Substitutions in a nanobody against a DUF5615 protein

The target was a DUF5615 domain-containing protein from Planctomycetota.

Target sequence: MRLLADAHISRGMVAFLESLNHDVLHAGALEPRLSDSAVLKLAAEQERVVLTADKDFGELVFRQLQPNSGVVLIRLTAASEAERLALFVRAWPAIERSAPGHFVVVADRTVRRTALP

Starting nanobody, numbered sequentially: QVQLQESGGGLVMTGGSLRLSCAVSGRLSSSAYMAWFRQAPGKEREFVSGMLWSVGYSYSADSVKDRFTISRDKTKNTVYLQMNSLKPEDTAVYYCAAERAPEFRDDETRLTFDYWGQGTQVTVSS

Predicted structure:
Amino acid sequence: MRLLADAHISRGMVAFLESLNHDVLHAGALEPRLSDSAVLKLAAEQERVVLTADKDFGELVFRQLQPNSGVVLIRLTAASEAERLALFVRAWPAIERSAPGHFVVVADRTVRRTALP
Amino acid sequence: QVQLQESGGGLVMTGGSLRLSCAVSGRLSSSAYMAWFRQAPGKEREFVSGMLWSVGYSYSADSVKDRFTISRDKTKNTVYLQMNSLKPEDTAVYYCAAERAPEFRDDETRLTFDYWGQGTQVTVSS
Repeated sequence: MRLLADAHISRGMVAFLESLNHDVLHAGALEPRLSDSAVLKLAAEQERVVLTADKDFGELVFRQLQPNSGVVLIRLTAASEAERLALFVRAWPAIERSAPGHFVVVADRTVRRTALP
Repeated sequence: QVQLQESGGGLVMTGGSLRLSCAVSGRLSSSAYMAWFRQAPGKEREFVSGMLWSVGYSYSADSVKDRFTISRDKTKNTVYLQMNSLKPEDTAVYYCAAERAPEFRDDETRLTFDYWGQGTQVTVSS
């Protein structure tokens, strides 16, 4: 799978995805930082699923109808990065089955999907 | 149906090692997540270590990450927990648990451990 991780996605999550042989572009290394719209545009151009913790991507996808190949929104509330990584790893089979083609929301104990417009 | 059976618990001195086994009967999905939990008397059950069955990617709680290692042997259909440098605070009943493959209902799936073993006691004496 080809992904674009926005600046707020931990290096641990990226390392996990790369250990599964996914192609991950990490926006956190870019300067200046890209806006959400620019992230979504770059991901669409490269046919990448966006991995983000910024709920504003919902507006870009569903109200503004910006082109994209899928979005995974992380809403994990565990206090430590290590716990959030563990929850993400546990959720990954469900995420992978749903993306691309969906807006996927990942919570501590659930994965929800919505088909892209 | 999947059934889980733990073994390998027992009494060990501080600083010692134990290896727990979890025999899996039945067939796990290639996307199954396996984990070890523990529960000390009077405390809530807590996560210890987990892994994605098919690829072997593993993660352990911070309190044990330098001492405990989860692993599996696909040919024996078994998950292990290697516990080193044991401390009295590691005393607990240890449980093996597994998730089913995700199933979406109304465009949502819950991440639940559907299968549990009966547990094995680990006691670490000072």

All structures and outcomes here were computed, with each effect judged by comparing predicted interfaces rather than by measurement.

Scoring of Y57R+T109V placed it below the baseline, the starting nanobody. In CDR2, Y57 had packed against target F16 and V89; the arginine left that hydrophobic patch to hydrogen-bond with target S19, while binder Y59 picked up target L85 and V89. In CDR3, V109 kept the backbone hydrogen bond to target V111 and added packing on target A94. With that site largely intact, the arginine seemed the likelier liability.

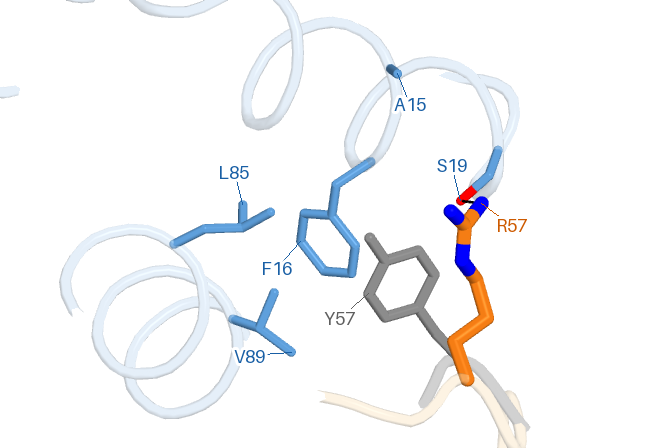
Y57R near target F16, S19 and V89, with the old side chain gray, the new one orange and target residues blue. Only one of the repeated predictions is pictured each time, with dashes for its possible hydrogen bonds; some don't hold up in repeat predictions, and the text doesn't count them.

Swapping in S31T+Y57N+F113I was predicted to leave a far weaker binder. S31 in CDR1 had rested on target P93, Y57 on the F16 patch, and F113 in CDR3 on target R90. No reliable complex emerged, so the new contacts were unknown. Removing two aromatic rings at once may have cost too much packing.

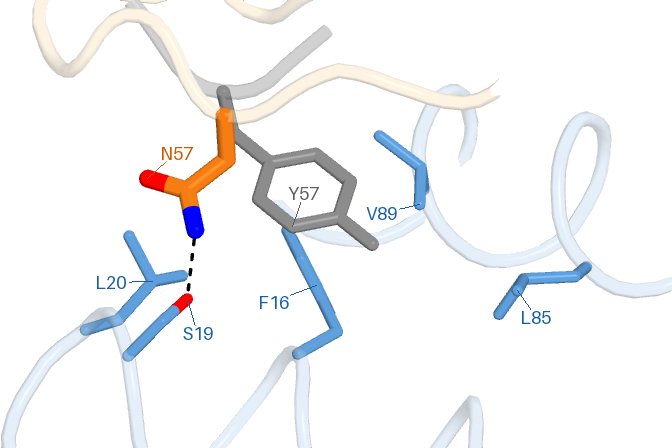
Y57N with target F16, S19, L20, L85 and V89.

The A101G+T109V mutant was predicted to bind more strongly. In CDR3, A101 had only grazed target R97, and the glycine made no consistent contact. V109 again kept its backbone bond and reached target A94. Valine has threonine's branched shape with a methyl in place of the hydroxyl, which plausibly suited an alanine neighbor, although the glycine may also have helped the loop settle. This became the baseline.

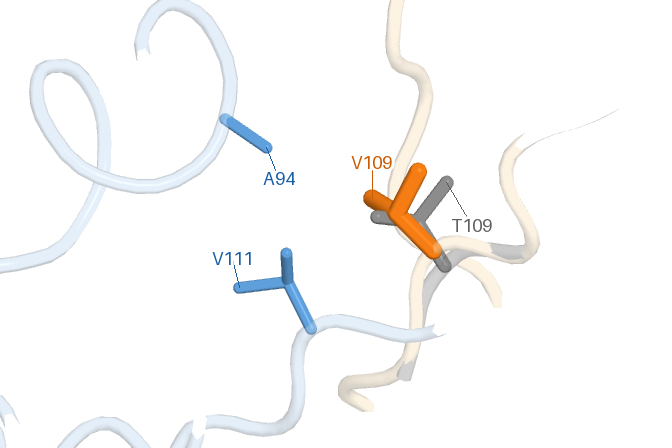
T109V beside target A94 and V111.

Y33W+Y57G+L111A scored far below the baseline and gave no dependable pose. Y33 in CDR1 had packed on target R90. L111 in CDR3 had packed on target R90, A91 and R109, with backbone hydrogen bonds to both arginines. Alanine and glycine would have stripped away nonpolar surface, and tryptophan may have crowded R90, but their effects could not be separated.

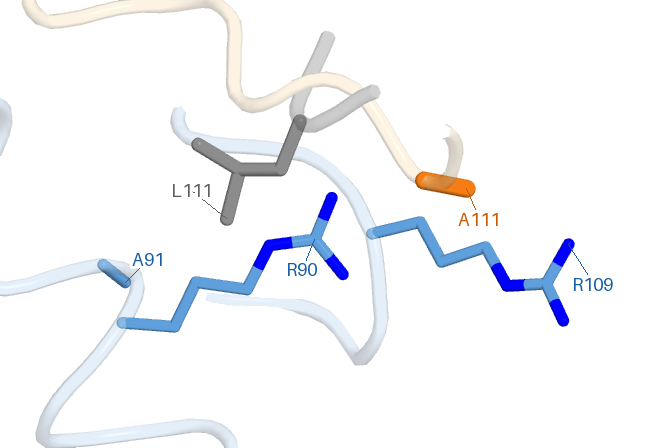
L111A, laid onto the earlier design's pose, with target R90, A91 and R109.

Introducing D106G+F113Y was expected to weaken binding. D106 in CDR3 had made no steady contact and the glycine only brushed target R113, while Y113 lay on target R90 as the phenylalanine had. The visible loss was elsewhere: binder F104 came away from target A94, S98 and V111, suggesting that the loop had shifted.

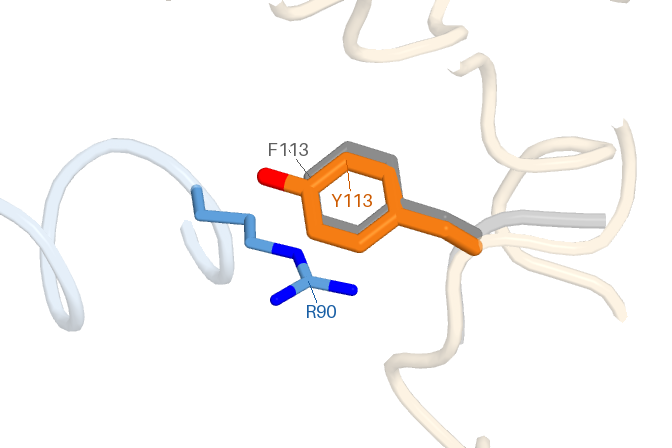
F113Y against target R90.

The Y57R+D107K mutant was computed to bind far less strongly, and it could not be placed with confidence. D107 in CDR3 had formed both a backbone hydrogen bond and a salt bridge with target R113. Lysine would have set a positive charge against that arginine, a plausible source of repulsion, though Y57R had also appeared in an earlier losing mutant.

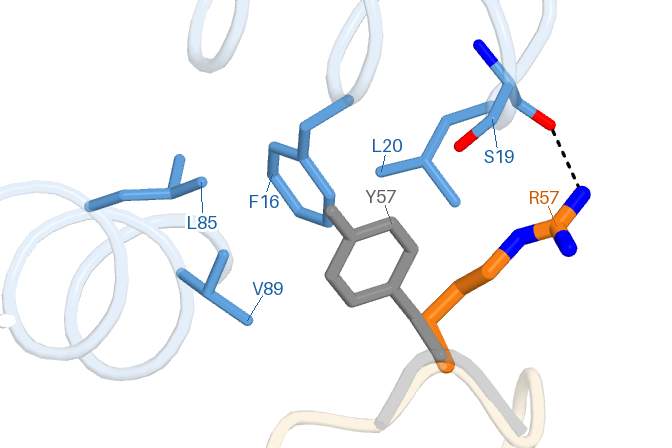
Y57R with target F16, S19, L20, L85 and V89.

Scoring put E99L+D106G+T112E, all in CDR3, above the baseline. L99 gave up the glutamate's salt bridge and barely reached target R90, position 112 traded a glancing contact with R90 for one with target R109, and G106 brushed target R113. Binder L111 gained packing on target T110 and V111. Binder F104 lost the same contacts as in the previous D106G mutant, so that loss alone had probably not explained the earlier setback. Closer seating of L111 and an acid near R109 may have outweighed the missing salt bridge. All three substitutions were carried forward.

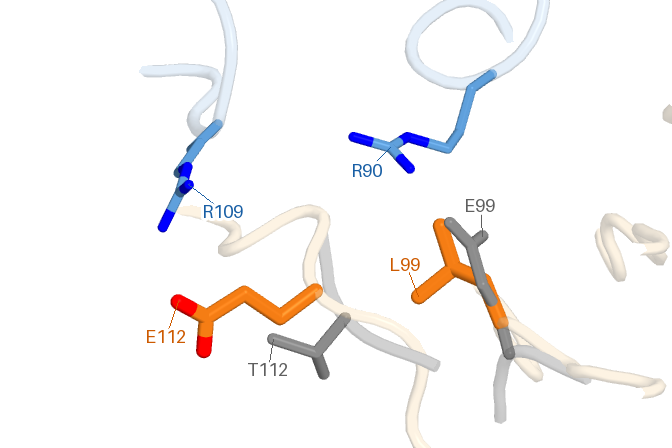
E99L and T112E with target R90 and R109.

With P102F+D107N+F113Y, the nanobody was predicted to bind about equally well. In CDR3, F102 covered target P93, A94 and R97 as the proline had, but lost its backbone hydrogen bond to R97. N107 kept the backbone bond and packing with target R113 without the salt bridge, and Y113 stayed on target R90. Binder E112 gained packing on target R109 as L111 slipped off target T110 and V111. The charge at 107 thus looked dispensable, at least in this combination. The baseline stayed.

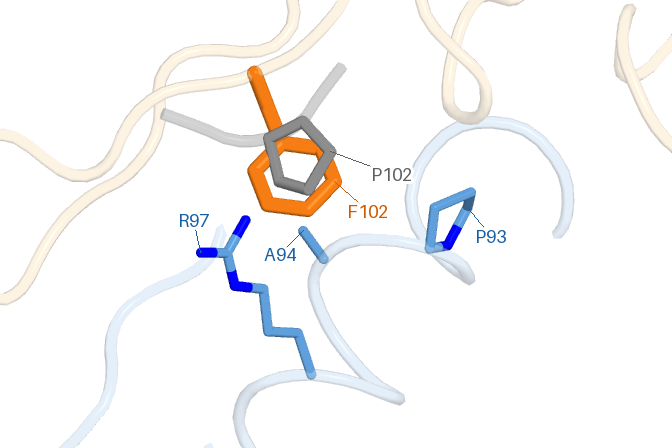
P102F over target P93, A94 and R97.

The Y33D+R110Y+L111E mutant was expected to be a much weaker binder, with no credible pose. Y33 had rested on target R90, and binder R110 had only skimmed target R109 and T110. L111 had packed on target A91, R109, T110 and V111. Although arginines were close, the new acids probably could not replace that packing, and glutamate at 111 would have brought a charge into a partly nonpolar site.

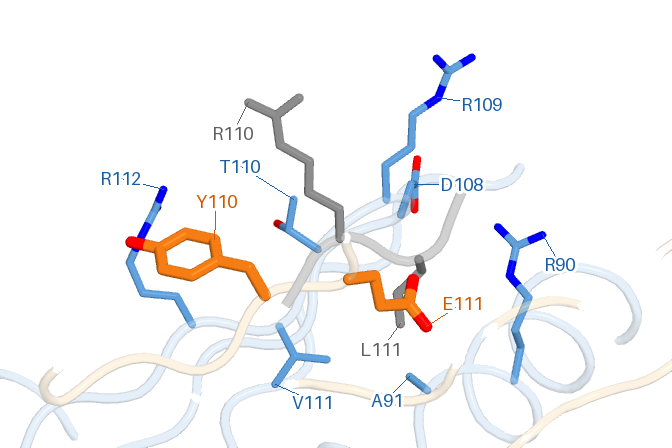
L111E and R110Y, laid onto the earlier design's pose, with target R90, A91 and D108 through R112.

Y59K+F113T ranked far below the baseline, again without a trustworthy model of the complex. Y59 in CDR2 had packed on target A86 and hydrogen-bonded to the backbone of target A82, and F113 had lain on target R90. Both rings were lost together. As with the earlier isoleucine, a branched residue at 113 may have been a poor substitute for a flat face against arginine.

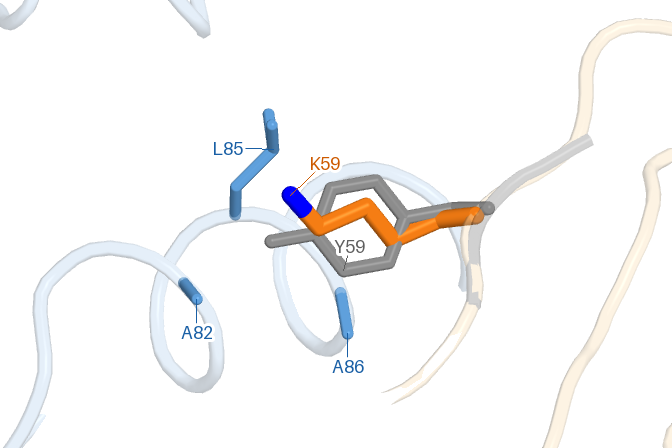
Y59K, laid onto the earlier design's pose, with target A82, L85 and A86.

Swapping in L52V+Y57H left a much weaker predicted binder. L52 in CDR2 had spanned target F16, V89 and P93, whereas the shorter valine scarcely reached V89. H57 kept F16, lost V89 and hydrogen-bonded to target S19, and the backbone of binder G106 gained a bond to target R113. These polar gains apparently did not repay the loss of hydrophobic cover.

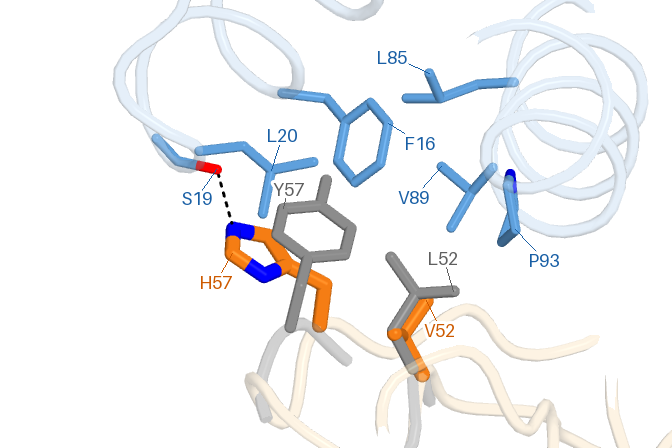
Y57H and L52V with target F16, S19, V89 and P93.

The Y57K+E103S mutant was predicted to bind more strongly. K57 abandoned the tyrosine's packing on target F16 and V89 and made no steady contact, and position 103 in CDR3 had none before or after. However, binder Y59 now reached F16, Y33 reached V89, and framework D62 hydrogen-bonded to target S80. A ring at 57 was therefore not essential, perhaps because other tyrosines could cover the patch. The contacts did not fully explain why this pair gained when the one with Y57R had lost, and E103S may have contributed. Both substitutions joined the baseline.

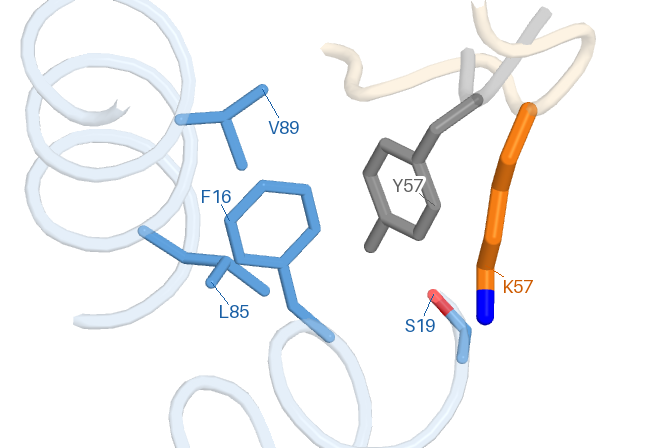
Y57K with target F16, S19, L85 and V89.

Scoring of F104Y+F113Y placed it far below the baseline. F104 in CDR3 had packed on target S98 and R113. The tyrosine kept R113 and hydrogen-bonded to S98 and the backbone of target A94, but binder P102 lost its packing on target R97. Y113 remained on target R90. Since F113Y had been tolerated in one combination, suspicion fell on the hydroxyl at 104, which may have displaced the loop despite its new bonds.

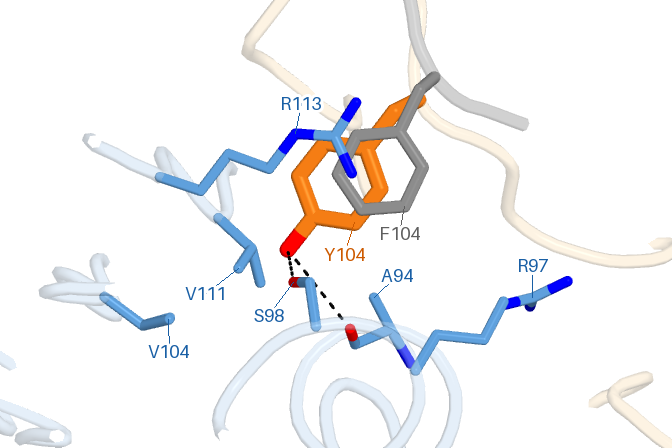
F104Y among target A94, R97, S98, V104, V111 and R113.

Substituting P102N+F104H was expected to weaken binding greatly. N102 lost all of the proline's contacts with target P93, A94 and R97, and H104 left target S98 and R113 to graze R97. Binder S31 and D62 also let go of the target, although K57 picked up target F16. Given that phenylalanine had been tolerated at 102, this part of the loop seemed to need nonpolar side chains.

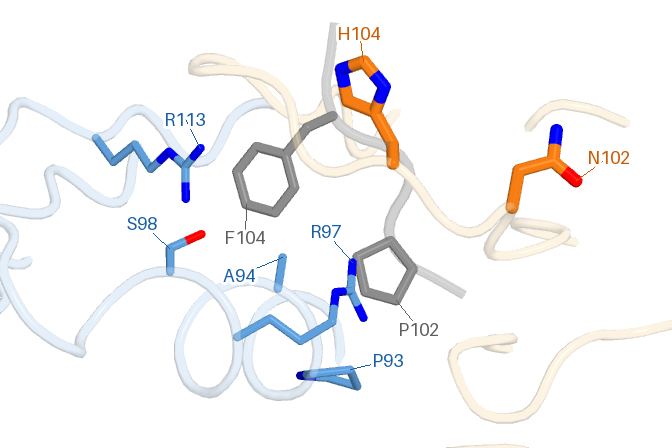
F104H and P102N with target P93, A94, R97, S98 and R113.

The A32T+F113Y mutant was computed to bind about as strongly as the baseline. Position 32 in CDR1 made no steady contact with either side chain, Y113 packed on target R90 as before, and binder L99 gained packing on that arginine. The extra hydroxyl at 113 appeared roughly neutral, and neither substitution was kept.

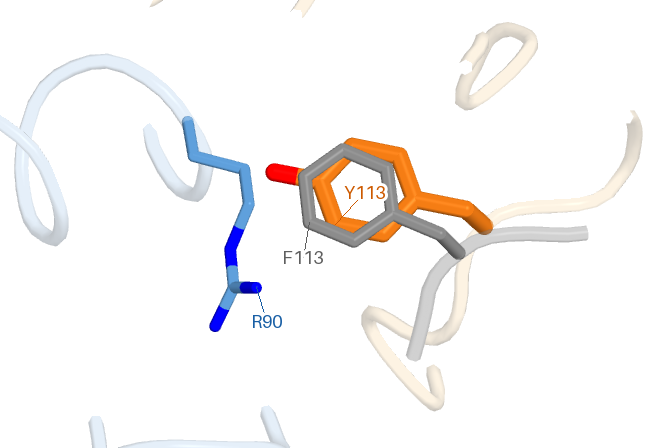
F113Y beside target R90.

The best design overall carried Y57K+E99L+A101G+E103S+D106G+T109V+T112E. It ranked far above the starting nanobody, and its predicted interface was confident.

Final sequence: QVQLQESGGGLVMTGGSLRLSCAVSGRLSSSAYMAWFRQAPGKEREFVSGMLWSVGKSYSADSVKDRFTISRDKTKNTVYLQMNSLKPEDTAVYYCAALRGPSFRGDEVRLEFDYWGQGTQVTVSS

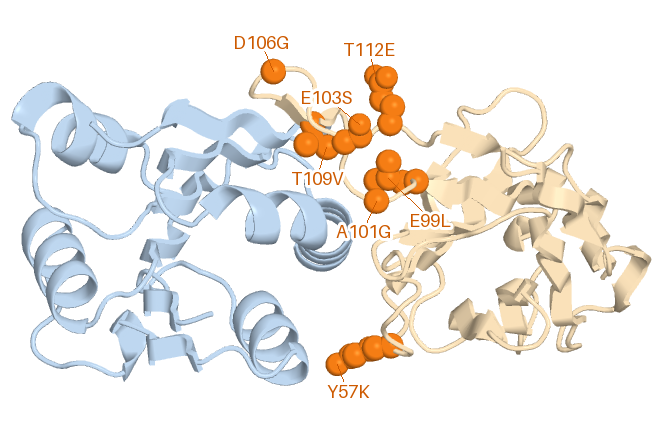
The final complex, with the target pale blue, the binder pale orange and side chains that differ from the start as orange spheres.

Taken together, the predictions favored hydrophobic cover on the target's helices. Binder L52 and Y59 covered the patch around target F16 and V89, helped by Y33, which also packed on target R90. Position 57 could give up its ring, though only the mutant with lysine improved. Target R90 appeared to prefer an aromatic residue at binder 113, either phenylalanine or tyrosine, and did not need a salt bridge from 99. The surface from target P93 to S98 was best served by proline or phenylalanine at binder 102 and phenylalanine at 104.

Along the target strand, the predictions favored backbone pairing from binder 107, 109 and 111, with valine at 109 and leucine at 111 supplying the packing. In the final model, binder D107, E108 and E112 formed salt bridges with target R113, R112 and R109, respectively. The changes to avoid, each seen only alongside other substitutions, were a positive charge at 107, a shorter residue at 52, a small or charged one at 111, added polarity at 102 or 104, and replacement of Y33, Y59 or the ring at 113.